# Substitutions in a 76-residue minibinder against thioredoxin

The target is thioredoxin from Chaetomium.

Target sequence: MTVHEIHSVVEFRDIISQNPMVAIDASAVWCGPCKFISPLFEKYIPLHGSVLELSFKDRVYFAKFDVDGVSDLAQELGIRAMPTFTFFRDGQKMSEFAGADPKRLAESLAELSQ

Starting binder sequence: SSKEETRRAIEQFFINILESMGRDAIRLLREGKIEEGRKLLDIIIRFFPATAPDSEKVERKGKEVIKEVKKVLGLQ

Modelled complex:
Amino acid sequence: MTVHEIHSVVEFRDIISQNPMVAIDASAVWCGPCKFISPLFEKYIPLHGSVLELSFKDRVYFAKFDVDGVSDLAQELGIRAMPTFTFFRDGQKMSEFAGADPKRLAESLAELSQ
Amino acid sequence: SSKEETRRAIEQFFINILESMGRDAIRLLREGKIEEGRKLLDIIIRFFPATAPDSEKVERKGKEVIKEVKKVLGLQ
Repeated sequence: MTVHEIHSVVEFRDIISQNPMVAIDASAVWCGPCKFISPLFEKYIPLHGSVLELSFKDRVYFAKFDVDGVSDLAQELGIRAMPTFTFFRDGQKMSEFAGADPKRLAESLAELSQ
Repeated sequence: SSKEETRRAIEQFFINILESMGRDAIRLLREGKIEEGRKLLDIIIRFFPATAPDSEKVERKGKEVIKEVKKVLGLQ
């Protein structure tokens, strides 16, 4: 499964409107903690995410964006620290947290998938 | 309960991730991609403690994976 990279606010809005469950990694190239958690978010979590879901129909859409590359989106989402993980259900922000915290990430995904 | 089901699901989720990361690290090392394999091992070492604090199963799996990858690294 490939994590989608978001390049604009319009693209972000399309994604959250078209997908029931969305998890977004807001990161920066210069962010050390981002480098350590990005493989987890981009590859290993999506690869094994079915364990946290009750049905394949309710799959989580994984996306990321570079806060420097899409600064208007970072401002719209109120991103103040990297990485920030933001979770959307049915187009509405459900939760968010900052920090490279795998346990909080898994807990947030489990809550999102309920 | 649904809280216990969630805890067990997260536990299994991390076990699967650790196994997958370990397999990838070993494959990279055996393919001669030593720096890539070592970087993945560093990620496992850094994040494993954050995933394990309340699970003996995740703790055992993480230690097992790290030991296996280090063994292969030592053969390179």

Every structure and every binding outcome described here was computed by a model; none of it was measured in a laboratory.

## D24->A and D54->G

The first mutant changed two acidic residues of the binder. D24, in helix 1, formed a salt bridge with the target's K43 and also hydrogen-bonded to and rested against Y44. D54, in the loop after helix 2, formed a salt bridge with the target's K103. A24 keeps only a methyl group, and G54 has no side chain at all.

The pair was predicted to be severely damaging, so the starting design remained the running best. The model could no longer place the binder on the target with confidence, which leaves no new contacts to read. The likely reason is the loss of negative charge opposite two lysines, but this mutant can't say which aspartate mattered more.

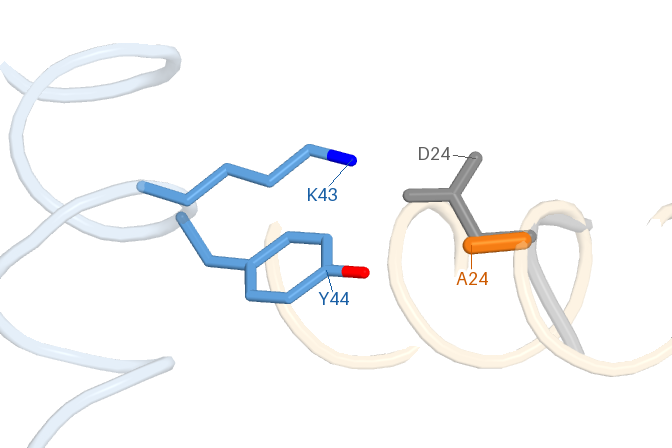
D24->A, with the old side chain in gray, the new one in orange and the target's K43 and Y44 in blue, the variant being laid onto the earlier design's pose. These views use one predicted model apiece and draw its polar contacts as dashes; the discussion ignores those that don't recur across predictions.

## M21->H

M21 sits in helix 1, one turn before D24. In the running best its side chain lay against the target's L40 and Y44. Histidine is also a fairly large side chain, but a more polar one.

On its own, this substitution was predicted to be severely damaging, and it was not kept. Once again no trustworthy placement came out of the model, so the new contacts are unknown. A plausible inference is that a polar ring is a poor replacement for a greasy side chain next to L40.

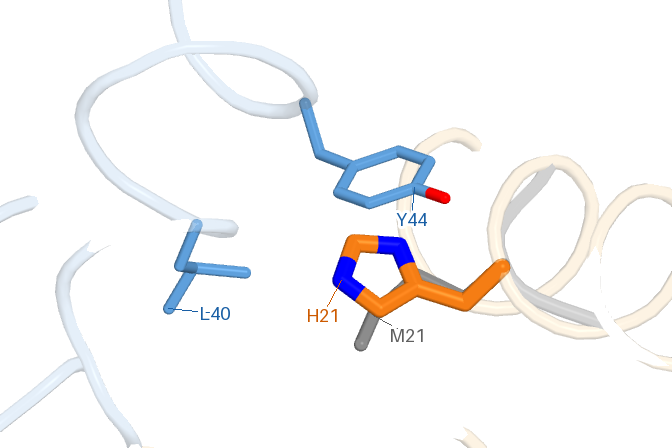
M21->H beside the target's L40 and Y44, with the variant laid onto the earlier design's pose.

## I10->H and M21->Q

This mutant made two hydrophobic residues of helix 1 polar. I10, near the start of the helix, touched the target's A106, E107 and A110. M21, further along, touched L40 and Y44 as before.

The combination was predicted to be severely damaging, and the running best stayed as it was. The binder's placement was again too uncertain to interpret. Both substitutions swap a nonpolar side chain for a polar one, which probably weakens the contact with nonpolar target residues. Since M21->H had failed alone, M21->Q may account for much of this result, and the share due to I10->H stays open.

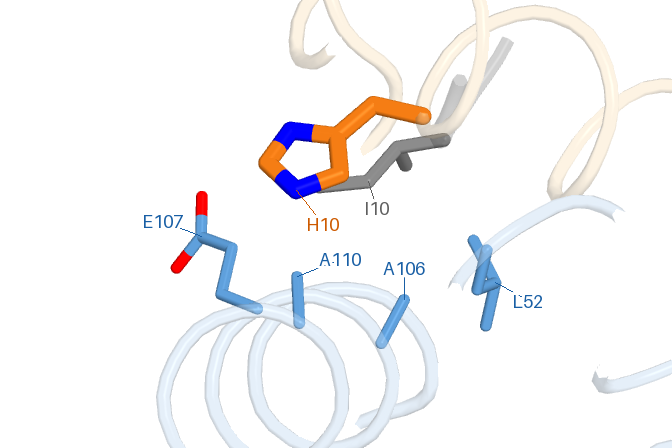
I10->H with the target's L52, A106, E107 and A110.

## F13->L and R46->Q

F13, in helix 1, was in contact with the target's I45, H48, L52 and A106. R46, in helix 2, lay against F36. Leucine is smaller than phenylalanine and not aromatic; glutamine drops arginine's positive charge but stays polar.

Together these were predicted to be strongly advantageous, and the mutant became the running best. L13 now touched H48, V51 and L52, giving up I45 and A106, while Q46 kept its contact with F36. Perhaps the smaller nonpolar side chain suits the surface around V51 better, although the contact list alone doesn't show why the gain was so large. Nor does this mutant divide the credit between the two positions.

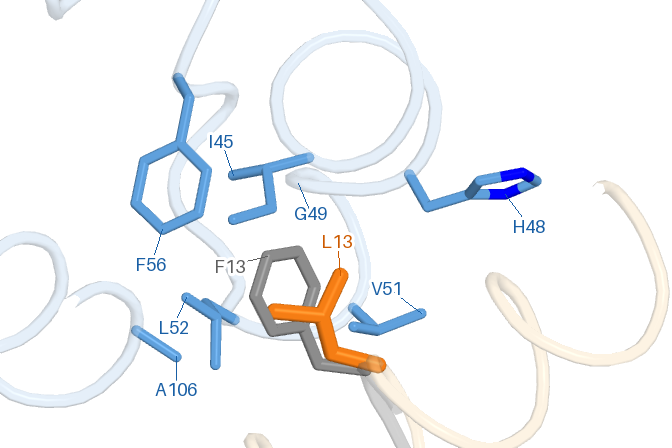
F13->L with the target's I45, H48, G49, V51, L52, F56 and A106.

## P53->K and E56->P

Neither of these residues had a steady contact with the target. P53 was in the loop after helix 2, and E56 was at the beginning of helix 3. The mutant therefore removed one proline and introduced another nearby.

It was predicted to be advantageous and was carried forward as the new running best. The backbone of K53 gained a hydrogen bond to the target's K103, while P56 still touched nothing. Elsewhere, M21 lost L40, I43 lost P39, and D54 lost its salt bridge with K103. On balance the contacts don't explain the improvement. An effect on the binder's own loop is possible, since proline restricts the backbone, but that is only an inference.

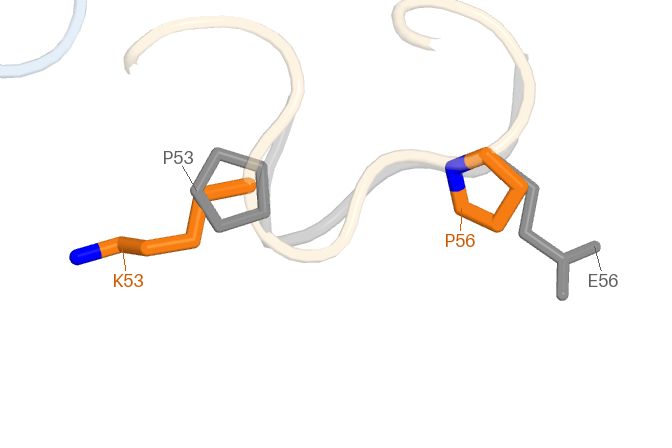
P53->K and E56->P, where no target residue is close enough to be drawn.

## F14->L and N16->R

F14, in helix 1, touched the target's P102, K103 and A106. N16, half a turn later, touched H48. The substitutions gave a nonaromatic side chain at 14 and a longer, positively charged one at 16.

This mutant was predicted to be damaging, and both residues went back to F14 and N16. L14 reached only K103, whereas R16 kept H48 and added V51. I10 gained A110, M21 gained L40 and I43 gained P39, but I17 lost H48 and A50 lost P102. The smaller contact at position 14 is a reasonable suspect, though the effect of R16 can't be separated from it.

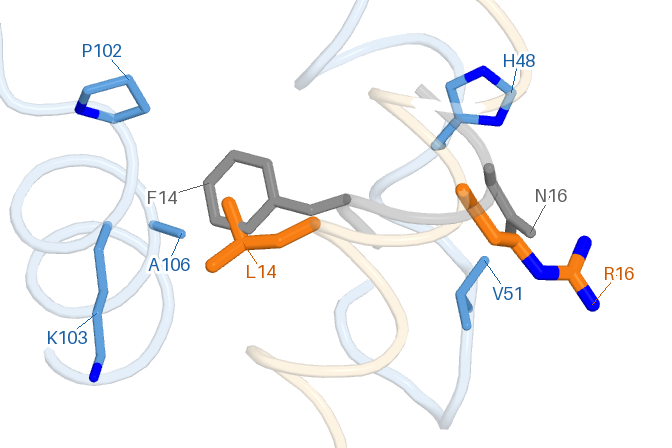
F14->L and N16->R with the target's H48, V51, P102, K103 and A106.

## S20->N and Q46->V

S20 is in the middle of helix 1. In the running best it touched the target's Y44 and H48 and hydrogen-bonded to H48. Q46, in helix 2, lay against F36. Asparagine is larger than serine but still polar; valine is nonpolar.

The model predicted the pair to be damaging, so it was dropped. N20 still touched H48 but lost both Y44 and the hydrogen bond. V46 kept F36, and I43 picked up P39. The lost hydrogen bond offers a likely explanation, with the caveat that V46 could have contributed.

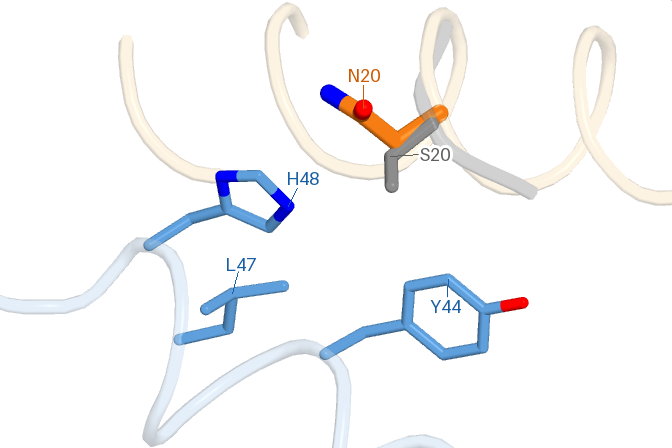
S20->N with the target's Y44, L47 and H48.

## S20->M

Here position 20 was changed alone. S20 had the same contacts as before: Y44, H48 and a hydrogen bond to H48. Methionine is long, flexible and nonpolar.

By itself this was predicted to be damaging, and serine stayed. M20 still touched both Y44 and H48, and I43 again gained P39, but the hydrogen bond to H48 was gone. Contact with the right residues was therefore not enough. As with N20, the missing hydrogen bond is the most economical explanation.

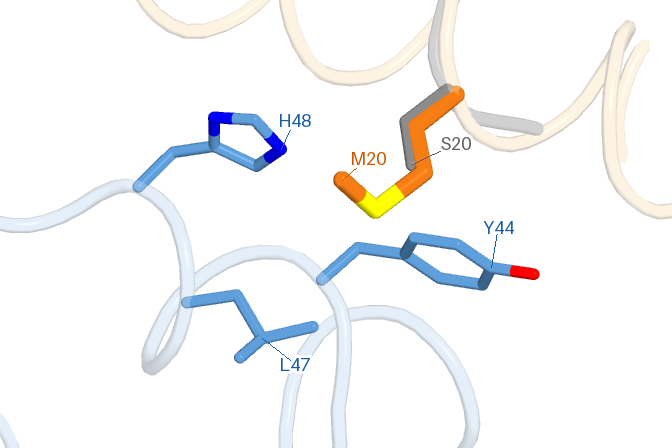
S20->M with the target's Y44, L47 and H48.

## F14->M and D24->E

This mutant returned to two positions in helix 1. F14 touched P102, K103 and A106, and D24 held its salt bridge with K43 along with its contacts to Y44. Methionine is nonpolar but not aromatic. Glutamate has the same charge as aspartate on a side chain one carbon longer.

The pair was predicted to be severely damaging and was not adopted. M14 only grazed P102 and A106, and E24 only grazed K43 and Y44, with no salt bridge. M21 gained L40, while I17 lost H48 and A50 lost P102. Both substitutions weakened their own contacts, so the blame can't be assigned to one. At position 24, having the right charge apparently did not guarantee the ion pair.

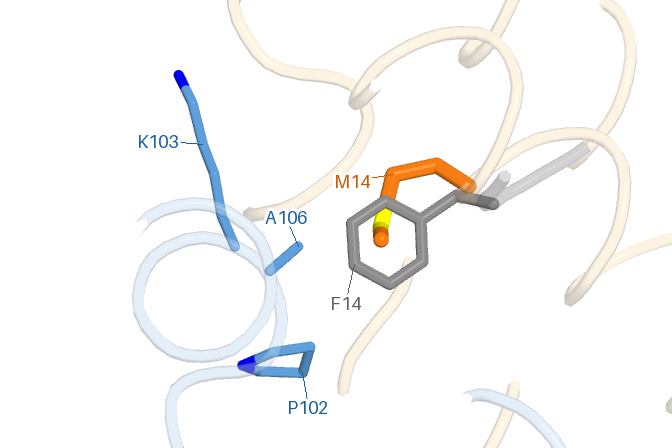
F14->M with the target's P102, K103 and A106.

## P49->A

P49 sat within helix 2 and had no steady contact with the target. Alanine is small and fits easily into helices, where proline usually does not.

This single substitution was predicted to be advantageous, and A49 entered the running best. A49 touched nothing on the target either. Around it, the backbone of N16 gained a hydrogen bond to H48, and M21 regained L40, but R27 came close to the like-charged K43. F14 lost P102, while I17 and S20 lost their packing against H48. These mixed changes don't account for the gain. A more comfortable helix 2 is the likelier cause, again as an inference.

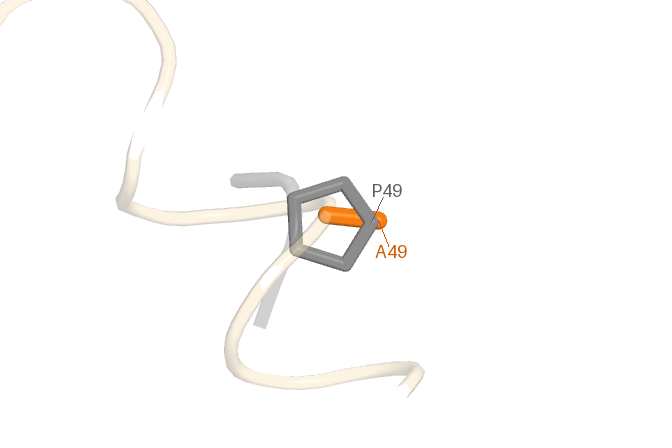
P49->A, where no target residue is close enough to be drawn.

## Q46->R

Q46, in helix 2, rested against the target's F36. This substitution restored the arginine of the starting design, now in the background of the newer changes.

It was predicted to be tolerated, with no real difference from the running best, which kept Q46. R46 touched F36 just as glutamine had. Charge seems to matter little here. The result also suggests that F13->L supplied most of the earlier gain made alongside R46->Q, although the background had changed in the meantime.

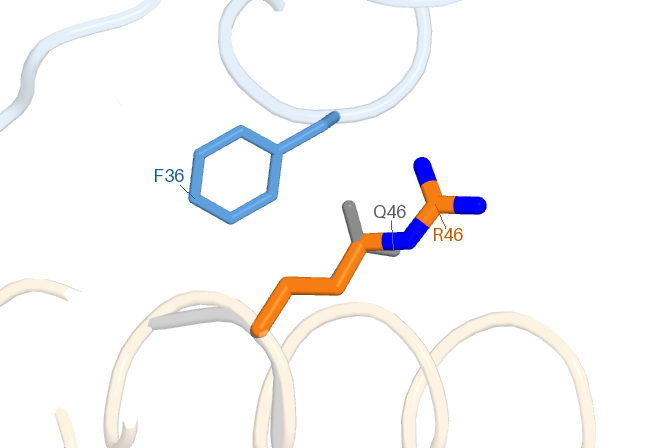
Q46->R with the target's F36.

## I17->R and I43->Y

I17, in helix 1, touched the target's Y44 and I45. I43, in helix 2, touched F36. The mutant placed a charged side chain at 17 and a larger aromatic one, with a hydroxyl, at 43.

Despite several new contacts, the combination was predicted to be severely damaging, and it was rejected. R17 touched L40 and Y44, and its backbone hydrogen-bonded to Y44. The side chain of Y43 hydrogen-bonded to the backbone of F36 and kept contact with that residue. L13 gained Y44, F14 gained P102 and A50 gained F36. Against that, R17 lost I45, N16 lost all its contact with H48, and S20 lost Y44. A charge in place of a nonpolar side chain beside I45 may be the problem, but the part played by Y43 is unresolved.

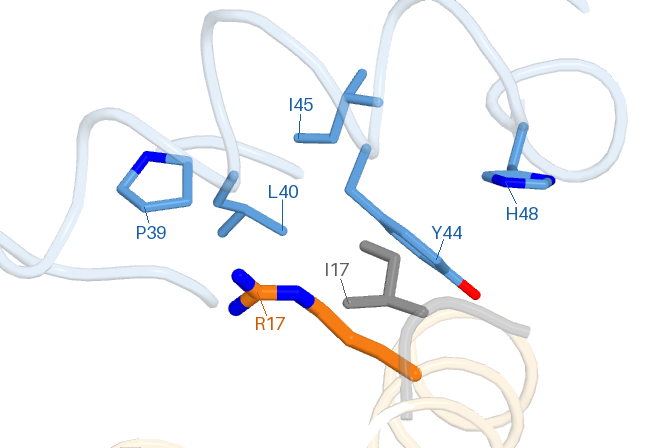
I17->R with the target's P39, L40, Y44, I45 and H48.

## I17->M and F47->L

I17 again started from contacts with Y44 and I45. F47, in helix 2, touched the target's F36, L40 and P102. Both replacements are nonpolar.

As a pair they were predicted to be tolerated, neither helping nor hurting noticeably, and the running best was left unchanged. M17 touched L40, Y44, I45 and H48. L47 kept F36 and P102 but lost L40. F14 gained P102, I43 gained P39, and T51 lost P102. The simplest reading is that nonpolar character was preserved at both sites, though a small gain at one could be hiding a small loss at the other.

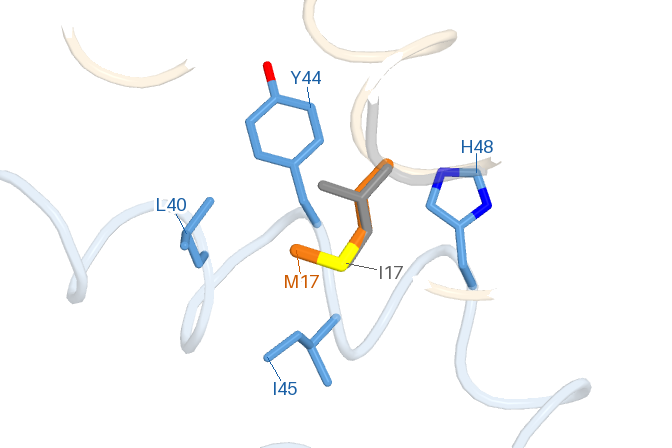
I17->M with the target's L40, Y44, I45 and H48.

## L13->E and D24->T

L13, in helix 1, touched the target's H48 and V51. D24 had its salt bridge with K43, plus a hydrogen bond and packing with Y44. This mutant put a negative charge at 13 and removed one at 24.

It was predicted to be severely damaging, and L13 and D24 were retained. The model gave no dependable placement, so new contacts can't be described. A charged side chain beside V51 and an uncharged one opposite K43 are both chemically unfavorable, and the two effects can't be told apart.

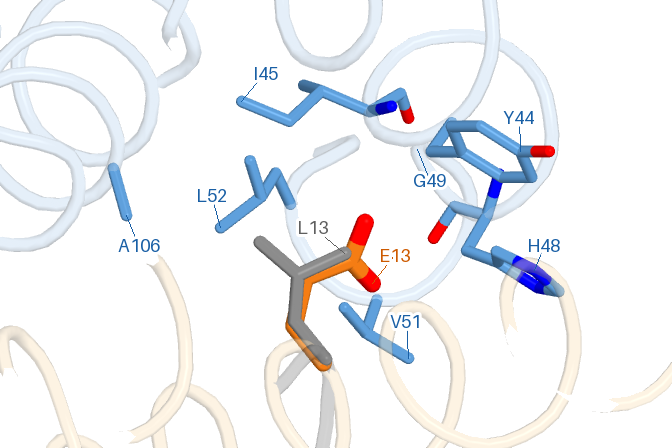
L13->E with the target's Y44, I45, H48, G49, V51, L52 and A106, the variant being laid onto the earlier design's pose.

## S20->D

S20 touched Y44 and hydrogen-bonded to H48 in the running best. Aspartate is slightly larger and negatively charged, and it can still form hydrogen bonds.

The substitution was predicted to be tolerated, at about the level of the running best, where serine remained. D20 touched Y44 and H48 and kept the hydrogen bond to H48. N16 lost its backbone hydrogen bond to H48, and R27 was no longer close to K43. Unlike N20 and M20, D20 preserved the hydrogen bond, which probably explains the milder result.

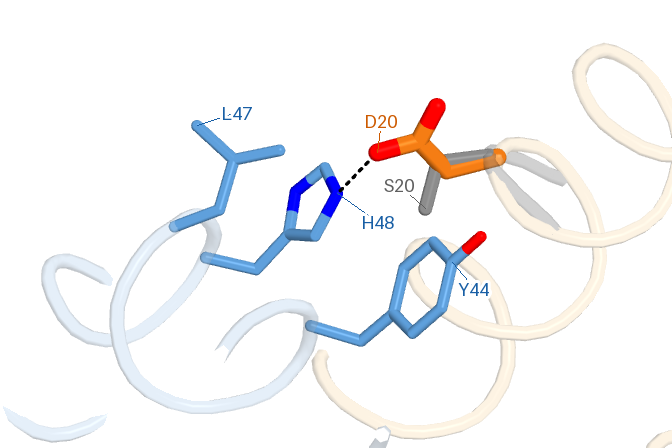
S20->D with the target's Y44, L47 and H48.

## T6->I and Q46->E

T6, near the start of helix 1, only grazed the target's A110 and Q114. Q46 lay against F36. Isoleucine is more hydrophobic than threonine, and glutamate adds a negative charge at 46.

The two together were predicted to be tolerated, with no clear change, and the running best stood. I6 grazed the same two residues, and E46 kept F36. S20 gained contact with H48, while N16 lost its backbone hydrogen bond there. Position 6 probably lies too far toward the edge of the contact for this exchange to matter much.

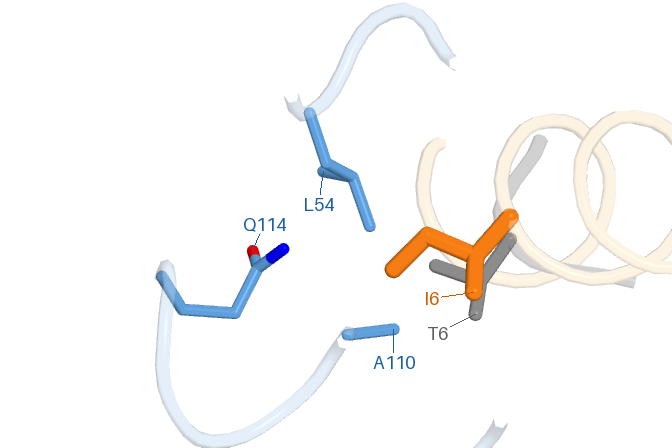
T6->I with the target's L54, A110 and Q114.

## The final design

The best design overall was the P49->A mutant, which carries F13->L, R46->Q, P53->K, E56->P and P49->A. It was predicted to bind far better than the starting design, and the model was confident in its interface.

Final binder sequence: SSKEETRRAIEQLFINILESMGRDAIRLLREGKIEEGRKLLDIIIQFFAATAKDSPKVERKGKEVIKEVKKVLGLQ

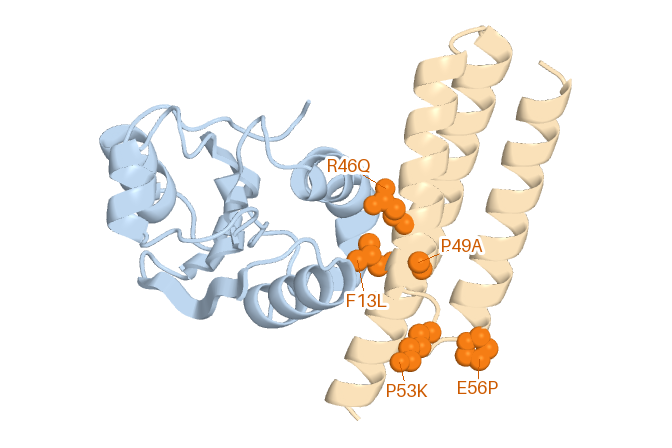
The whole final complex, with the target in pale blue, the binder in pale orange and the side chains that differ from the start shown as orange spheres.

## What this target wants from a binder

The predictions favor a helix 1 that is nonpolar where it meets nonpolar target residues. M21, against L40 and Y44, has the clearest support, because histidine failed there alone. Leucine is favored at 13, near H48 and V51, while glutamate there appeared only in a failing pair. Position 17 accepted methionine but not, in combination, arginine. I10 probably belongs to the same group, though it was tested only alongside M21->Q.

F14 is best left aromatic near K103 and A106: leucine and methionine both accompanied losses, each with a partner change. At position 20, the predictions favor a small side chain that keeps the hydrogen bond to H48, as serine and aspartate did.

D24 appears to be the key charge, facing K43. Alanine, glutamate and threonine all coincided with severe predicted losses, though never alone. D54 pairs with K103 in the final model, but that contact vanished in one improved design, so its importance is less certain.

In helix 2, I43 and F47 supply nonpolar contact around F36, with F47 also reaching L40 and P102. Position 46 is permissive: glutamine, arginine and glutamate all seemed acceptable beside F36.

Finally, residues that don't touch the target deserve attention too. Replacing the proline within helix 2 was predicted to help by itself, as was the paired change at 53 and 56. What the predictions advise against is polar or charged side chains in the nonpolar part of helix 1, losing the acid opposite K43, and judging a substitution by its number of contacts alone.